Ranking antibody variants against a bacterial DUF1858 protein

A helical methionine lay at the heart of the site on this bacterial DUF1858 domain-containing protein, with charged residues and short loops around it. The binder was an antibody Fv. All structures and binding outcomes here were computed from models of the interface, not measured.

Target sequence: MTEAEIRGSTTIVELLKRYPDGRAARLMSDLNWACAHCGGAFHEPLTMAAKRHARDPMAVLHAFRALEQGGPSPDQVEAARRMVE

Starting Fv: VH: QITLKESGPTLVKPTQTLTLTCTVSGFSLTGSYVNWIRQPPGKALEWLGVIFADGGTHYNAAFMSRLTITKDNSKNQVVLTMNNMDPVDTATYYCARDEFLGDDLVFEYWGQGTLVTVSS VL: DIQMTQSPSSLSASVGDRVTITCKASQDIYYFLAWYQQKPGKAPKLLIYDASSRHTGVPDRFSGSGYGTDFTFTISSLQPEDIATYFCQQTLTLHWTFGQGTKLEIK

Predicted complex (target, then binder):
Amino acid sequence: MTEAEIRGSTTIVELLKRYPDGRAARLMSDLNWACAHCGGAFHEPLTMAAKRHARDPMAVLHAFRALEQGGPSPDQVEAARRMVE
Amino acid sequence: QITLKESGPTLVKPTQTLTLTCTVSGFSLTGSYVNWIRQPPGKALEWLGVIFADGGTHYNAAFMSRLTITKDNSKNQVVLTMNNMDPVDTATYYCARDEFLGDDLVFEYWGQGTLVTVSS
Amino acid sequence: DIQMTQSPSSLSASVGDRVTITCKASQDIYYFLAWYQQKPGKAPKLLIYDASSRHTGVPDRFSGSGYGTDFTFTISSLQPEDIATYFCQQTLTLHWTFGQGTKLEIK
Repeated sequence: MTEAEIRGSTTIVELLKRYPDGRAARLMSDLNWACAHCGGAFHEPLTMAAKRHARDPMAVLHAFRALEQGGPSPDQVEAARRMVE
Repeated sequence: QITLKESGPTLVKPTQTLTLTCTVSGFSLTGSYVNWIRQPPGKALEWLGVIFADGGTHYNAAFMSRLTITKDNSKNQVVLTMNNMDPVDTATYYCARDEFLGDDLVFEYWGQGTLVTVSS
Repeated sequence: DIQMTQSPSSLSASVGDRVTITCKASQDIYYFLAWYQQKPGKAPKLLIYDASSRHTGVPDRFSGSGYGTDFTFTISSLQPEDIATYFCQQTLTLHWTFGQGTKLEIK
């Protein structure tokens, strides 16, 4: 049996609970996201959070999916940090 | 049952400020985003802005100098204020709640819309 | 801004025809695309989300496909009640933008 794959519908709180060692929280910090527990964003789906921060939702999704594989790479972080118009 | 309803003046003179109220029912403003979208007669929809569950806002850059969206969670009201109206702002104004379906946000719930005419 | 360009602007078809409408995005939007139906004097109605997923209660004759910049909306067998304007929306970024619409009429 495998863990459910991280999707755009995966919430911030689910990510934090899935990675209690803090890797998800550290990635959120690397993306310059505000505290995951602040401002009512706690239950927000990942792609919604990406949009609220003006980020490419697919790049964000790829970065978080990489957590299980020992990533994300610096290039994946940069792609997820880049603001989109 | 989820509903949104726009209310406010239907006729505004050039240079005046438009204030529209969206009254919502069947959901909480503390857990949902509400958007304002307009449609000039015979033209495409234009997204104006959104107010997030936490009260933060994001506006269409073309309108941000004269657009304000606020809300009162206890009154179930979201308010659009748009300064310096011009005849080109004549449109049907909608409030809409986005809904998370599949992997994304889409506009599932719309108000009936209110036509605002800007004329001298 | 991401521009959404639809074609055709209008079309006329007979009951039972297969109808195809296209939408092109000015940049890669992956599958972040929705299709709406709007009847005169009414608010839009969501038909398709995530480019190809049919919303609850939408008849099987409506479908969507595409990834990246080129998207297609299809009505497999046109019905009289399908007279409406159809338009796409990119859902990738918060400055959400819509196609100009395709007015569909029955011959």

Binder residues are marked HC (heavy chain) or LC (light chain) and numbered sequentially along each chain, without an antibody scheme. At the start, HC Y33, F100 and L105 surrounded that methionine, target M48, while the aromatic residues of CDR-L1 covered target D56, P57 and M58. Each design was made from, and compared with, the best one so far, called the baseline.

Design 1. HC L105S replaced a CDR-H3 leucine that rested against target M48. The prediction flagged it as probably tighter than the baseline, and it was carried forward. The serine only grazed target M48 and K51, but HC F52 now met target M48 and LC W96 met target K51. A hydrogen bond from HC Y33 to target E44 was lost, as was some packing on target G8 and V84. Removing the branched side chain may have let its neighbors settle differently around the helix.

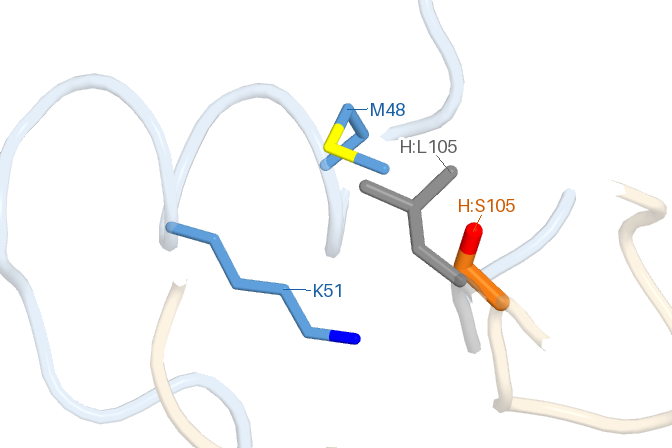
HC L105S beside target M48 and K51, with the old side chain gray, the new one orange and target residues blue. The close-ups each come from a single predicted structure, whose polar contacts are dashed; the description keeps to bonds found in a majority of the models.

Design 2. LC Y30S changed a CDR-L1 tyrosine that hydrogen-bonded to target D56 and lay against D56 and M58. The thing to know about this mutation is that it weakened the predicted interaction. Serine lost the bond and scarcely reached target M58, probably being too short to cover the surface that the ring had shielded.

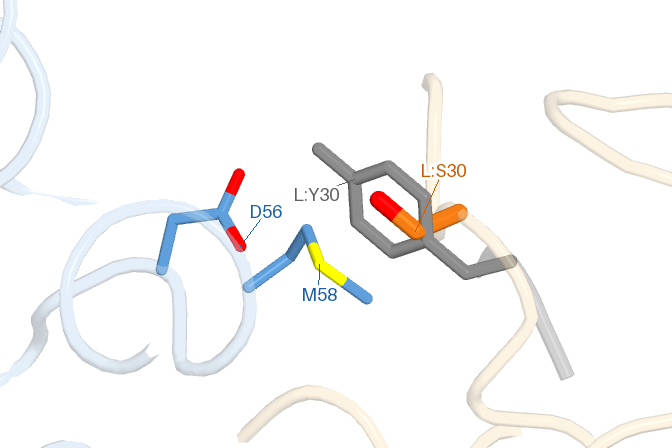
LC Y30S with target D56 and M58.

Design 3. HC D54M altered a CDR-H2 aspartate that formed a salt bridge with target R52 in the baseline. The mutant was expected to bind less avidly. Methionine leaned on target G40 instead, and HC Y33 regained its bond to target E44, while HC F52 came off target M48. The new contacts apparently did not repay the loss of the charge pair.

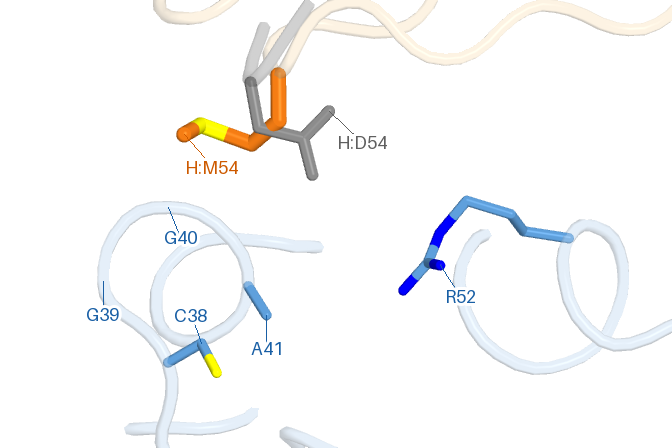
HC D54M with target R52 and the stretch from C38 to A41.

Design 4. HC D54T put threonine in place of the same partner of target R52. It was flagged as probably far looser than the baseline in the model. No reliable pose emerged, so its contacts could not be read. Like methionine, threonine lacks a negative charge, which may account for part of the loss.

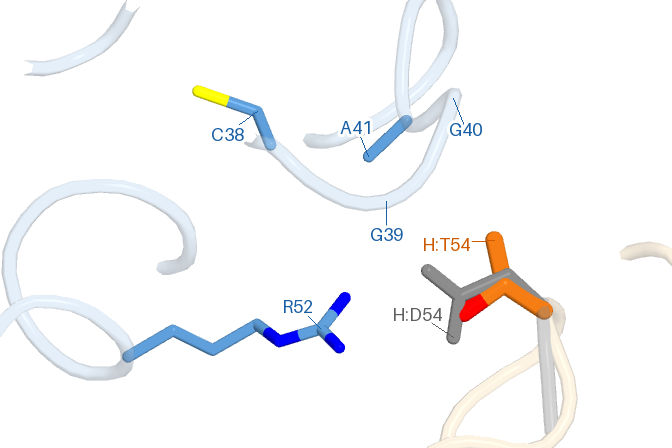
HC D54T laid onto the baseline's pose, with target C38 to A41 and R52.

Design 5. HC F100M exchanged a CDR-H3 ring that sat against target G8, S9 and P45. The point to know is that it left predicted binding about where it was, and the baseline stayed. Methionine reached the same loop residues, suggesting that a long, flexible hydrophobic side chain could stand in for the ring.

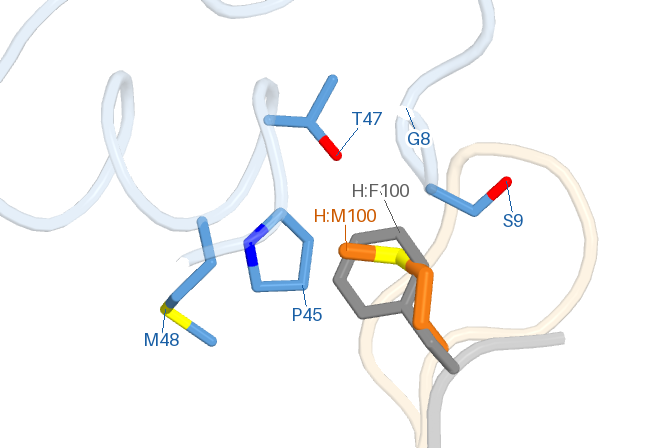
HC F100M among target G8, S9, P45, T47 and M48.

Design 6. HC G102R and LC F32N came together. The CDR-H3 glycine had brushed target R7 and S9, and the CDR-L1 phenylalanine had covered target P57. The double mutant was predicted to bind far less avidly. It could not be placed with confidence. An arginine near target R7 might bring crowding and repulsion, and asparagine would be a poor cover for proline, but neither mutation was tested alone.

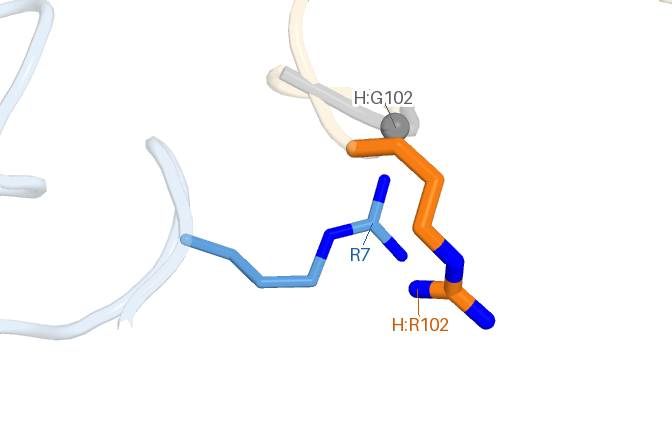
HC G102R laid onto the baseline's pose, beside target R7.

Design 7. LC Y30D and Y31S replaced adjacent tyrosines that both touched target M58, the first also bonding to target D56. Modeling flagged the pair as probably much looser than the baseline. The pose was uncertain. Stripping the rings from target M58 and setting an acid near target D56 were both plausible costs, though their shares could not be separated.

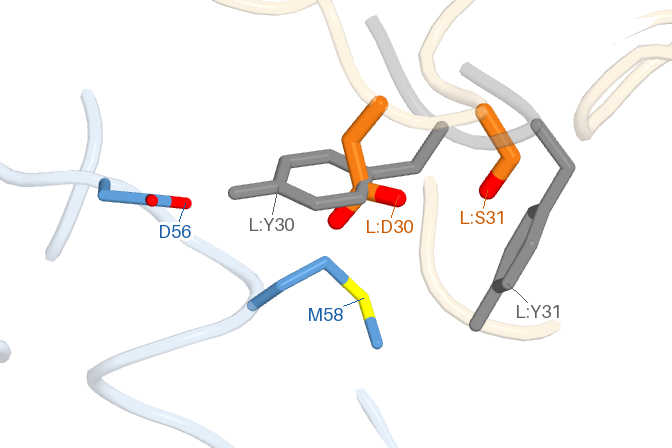
LC Y30D and Y31S with target D56 and M58.

Design 8. LC Y30F removed the hydroxyl from the tyrosine at target D56 and M58, while LC L92F enlarged a CDR-L3 leucine lying on target P57. The thing to know about this pair is that it left the computed interaction essentially alone, and it was not kept. LC F30 held target M58 without the hydrogen bond, and LC F92 spanned target D56 and P57. Either the bond mattered little or the added packing offset its loss.

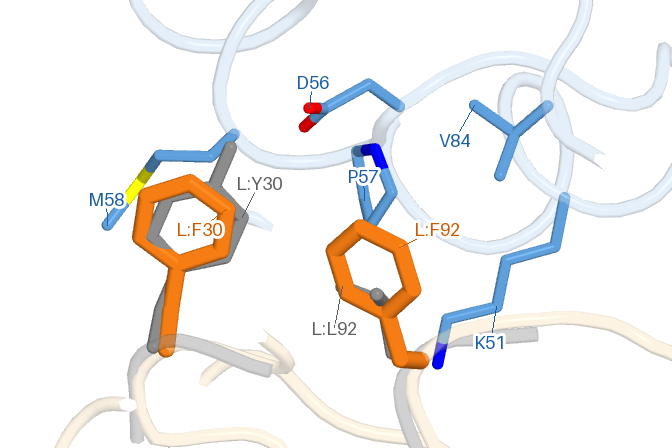
LC Y30F and L92F with target K51, D56, P57, M58 and V84.

Design 9. HC D103N neutralized a CDR-H3 aspartate that hydrogen-bonded to the backbone of target G8 and, through its own backbone, to target T47. The mutant was expected to bind less avidly than the baseline. Both bonds survived and packing on target G8 was added, so the contacts did not explain the result. The charge may have mattered, with target R7 and R65 nearby.

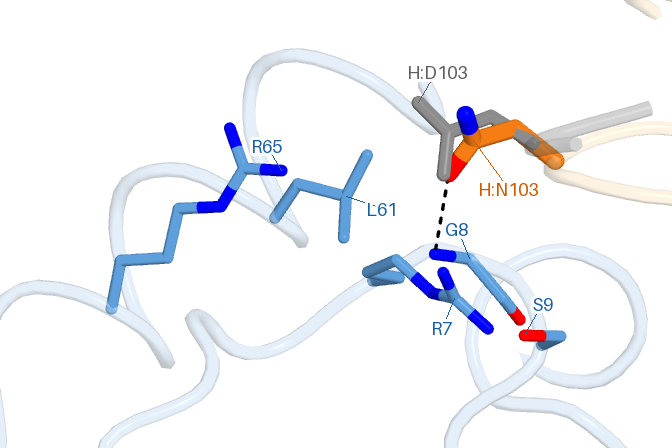
HC D103N with target R7, G8, S9, L61 and R65.

Design 10. HC S105M lengthened the serine that skimmed target M48 and K51. Its predicted binding was flagged as probably indistinguishable from the baseline's, so serine stayed. Methionine settled on target M48, while HC Y33 recovered its bond to target E44 and HC D103 its packing on target G8. Size alone therefore seemed not to govern this position, since an unbranched chain could perhaps adapt where leucine could not.

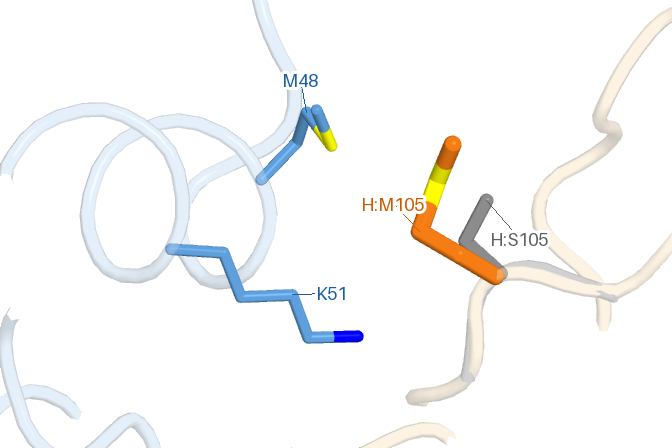
HC S105M beside target M48 and K51.

Design 11. LC Y30K put lysine in place of the tyrosine contacting target D56 and M58. What matters about this mutation is that it weakened the modeled interaction. Lysine formed a salt bridge with target D56 and still lay along M58, so the contacts offered no obvious cause. A flexible charged chain, costly to order and to pull from water, may have been worth less than a flat ring.

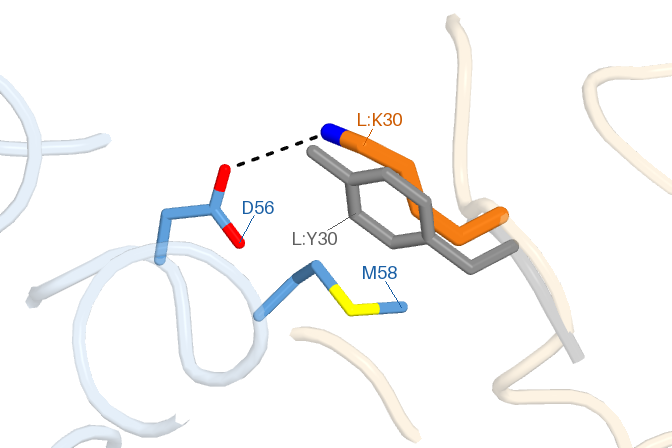
LC Y30K with target D56 and M58.

Design 12. HC F52R replaced a CDR-H2 phenylalanine nestled against target M48 and R52. This mutant was predicted to bind much less avidly. No trustworthy pose was found. The likely trouble was the loss of hydrophobic cover, together with a new positive charge facing the target's arginine.

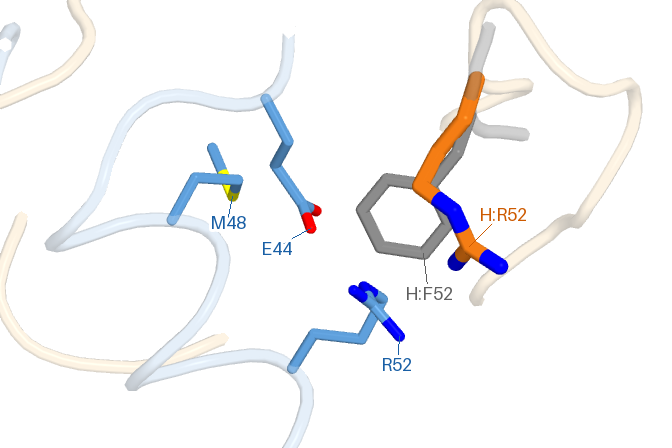
HC F52R with target E44, M48 and R52.

Design 13. HC D104G removed a CDR-H3 side chain that made only glancing contact with target K51 in this baseline. The calculation flagged it as probably far looser. Glycine made no lasting contact, and HC G102 gained a backbone bond to target S9, but LC F32 left target P57 and LC T91 lost its backbone bond to target K51. Glycine's flexibility may have altered the loop and disturbed the neighboring light chain.

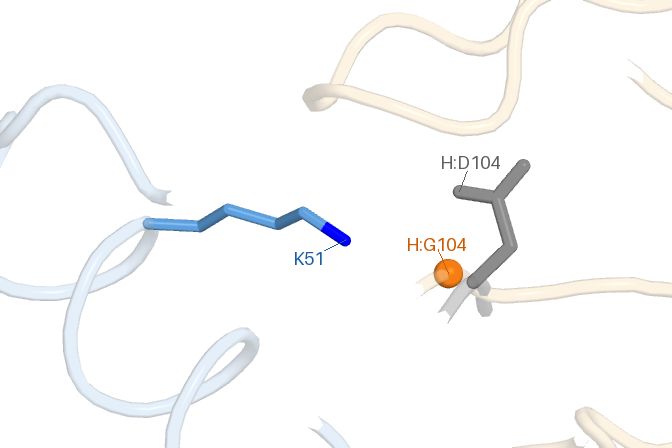
HC D104G beside target K51.

Design 14. LC W96S shrank a CDR-L3 tryptophan that pressed on target K51. The thing to know here is that the mutation greatly strengthened the predicted interaction, and it joined the baseline. Serine had no persistent contact with the target, so new contacts did not account for the gain. The bulky ring may have crowded the lysine or the adjacent CDR-H3.

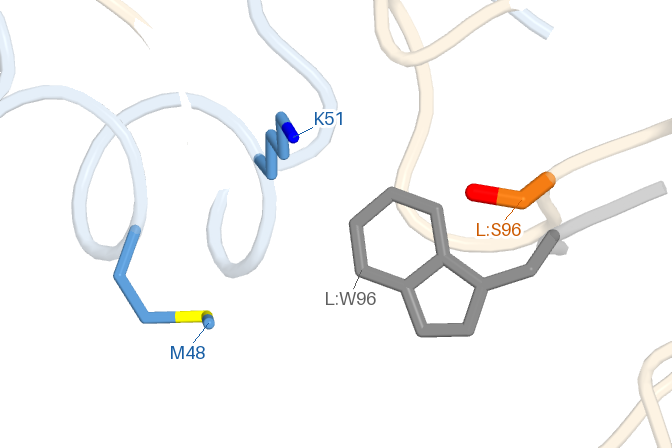
LC W96S with target M48 and K51.

Design 15. HC F100L changed the phenylalanine that now touched target S9, P45, T47 and M48. The mutant was expected to bind less avidly than the baseline. Leucine retained target S9 and P45 but lost T47 and M48. It probably lacked the reach of phenylalanine or methionine, although methionine had been tried on an earlier baseline.

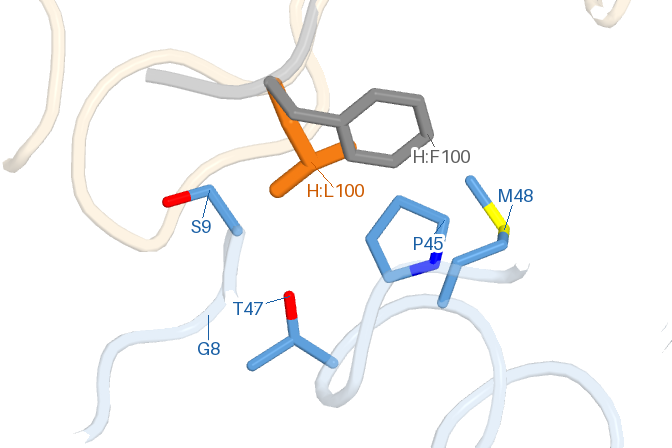
HC F100L among target G8, S9, P45, T47 and M48.

Design 16. HC H58G removed a CDR-H2 histidine with no consistent target contact, and HC D104S replaced the aspartate, which in this baseline formed a salt bridge with target K51. The prediction flagged the pair as probably tighter, and both were carried forward. HC G58 stayed clear of the target, HC S104 just brushed target T47, and HC Y33 gained packing on target E44. Neither mutation could be credited alone, but the salt bridge appeared dispensable, and serine may have preserved a loop shape that glycine at HC 104 had not.

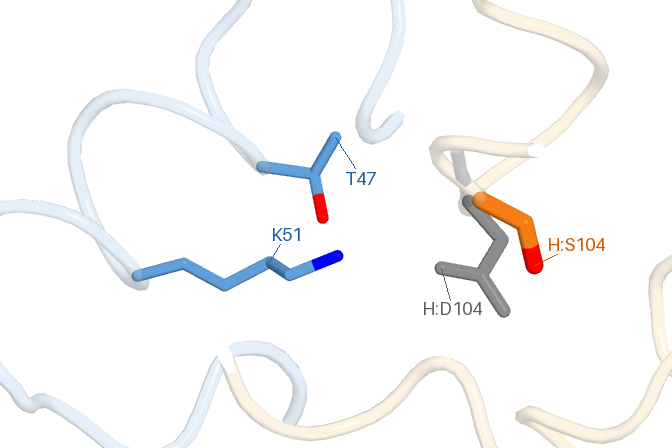
HC D104S with target T47 and K51.

Design 17. HC S105W replaced the serine lightly touching target T47, M48 and K51. The point to know about this mutation is that it sharply weakened the computed interaction. Tryptophan lay against target P45, T47 and M48 and hydrogen-bonded to T47. However, HC F100 moved off target T47 and M48 toward G8, and HC Y33 lost its packing on target E44. The large ring seemed to win its contacts by displacing better ones.

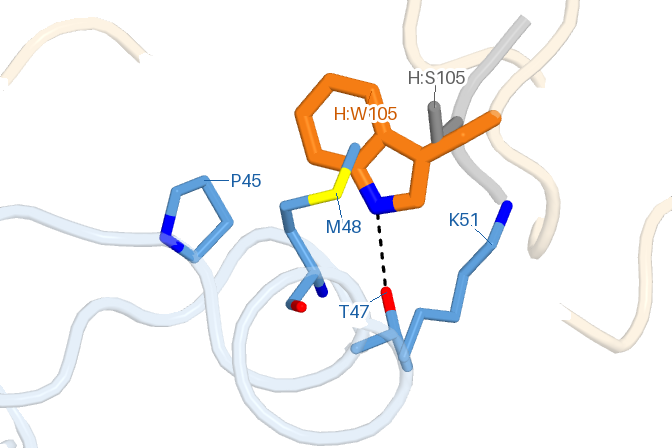
HC S105W with target P45, T47, M48 and K51.

Design 18. HC D98E extended a CDR-H3 aspartate that hardly reached target M48. The mutant was predicted to bind about as the baseline did, and it was not kept. Glutamate only grazed target M48 and K51, probably too lightly to matter.

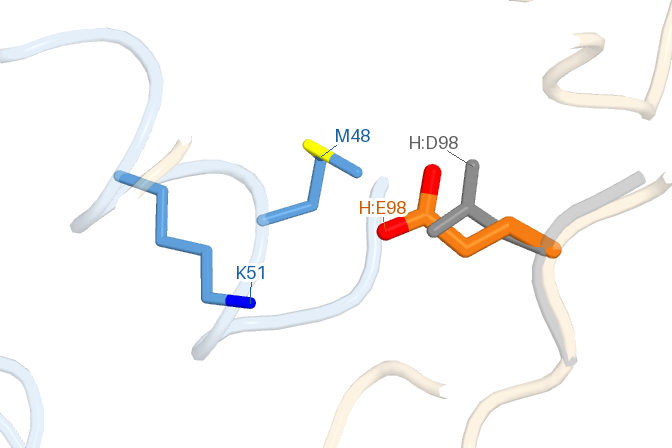
HC D98E beside target M48 and K51.

The best overall was design 16, carrying HC H58G, D104S and L105S with LC W96S. It was predicted to bind far better than the start, and its interface was modeled with confidence.

Final Fv: VH: QITLKESGPTLVKPTQTLTLTCTVSGFSLTGSYVNWIRQPPGKALEWLGVIFADGGTGYNAAFMSRLTITKDNSKNQVVLTMNNMDPVDTATYYCARDEFLGDSSVFEYWGQGTLVTVSS VL: DIQMTQSPSSLSASVGDRVTITCKASQDIYYFLAWYQQKPGKAPKLLIYDASSRHTGVPDRFSGSGYGTDFTFTISSLQPEDIATYFCQQTLTLHSTFGQGTKLEIK

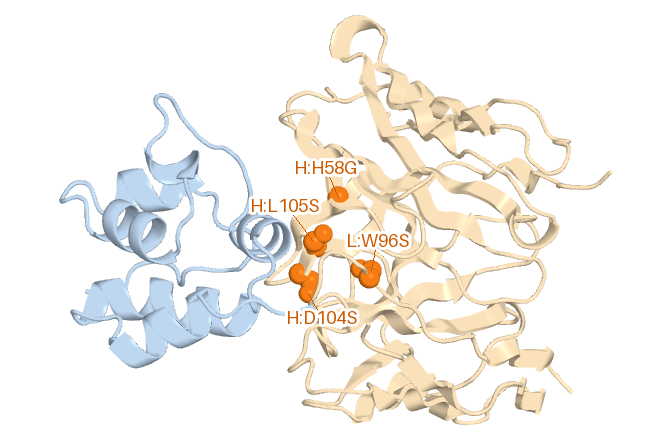
The whole final complex, with the target pale blue, the binder pale orange and side chains that differ from the start as orange spheres.

For this target, the predictions favored hydrophobic cover over two patches. HC Y33, F52 and F100 enclosed target M48, with HC 100 needing the reach of phenylalanine or methionine. LC Y30, Y31, F32 and L92 covered target P57 and M58, and an aromatic ring suited LC 30 best. Acids were favored opposite the target's arginines: in the final model, HC D54 paired with target R52, HC D103 with target R7 and R65, and LC D50, which was never varied, with target R7. HC G102 added backbone bonds to target G8 and S9.

Near target K51, the predictions favored leaving room, with serine at LC 96, serine or pliable methionine at HC 105, and serine at HC 104 when accompanied by HC H58G. They argued against tryptophan at LC 96 or HC 105, glycine at HC 104, positive charges facing the target's arginines, and trading the CDR-L1 rings for polar side chains.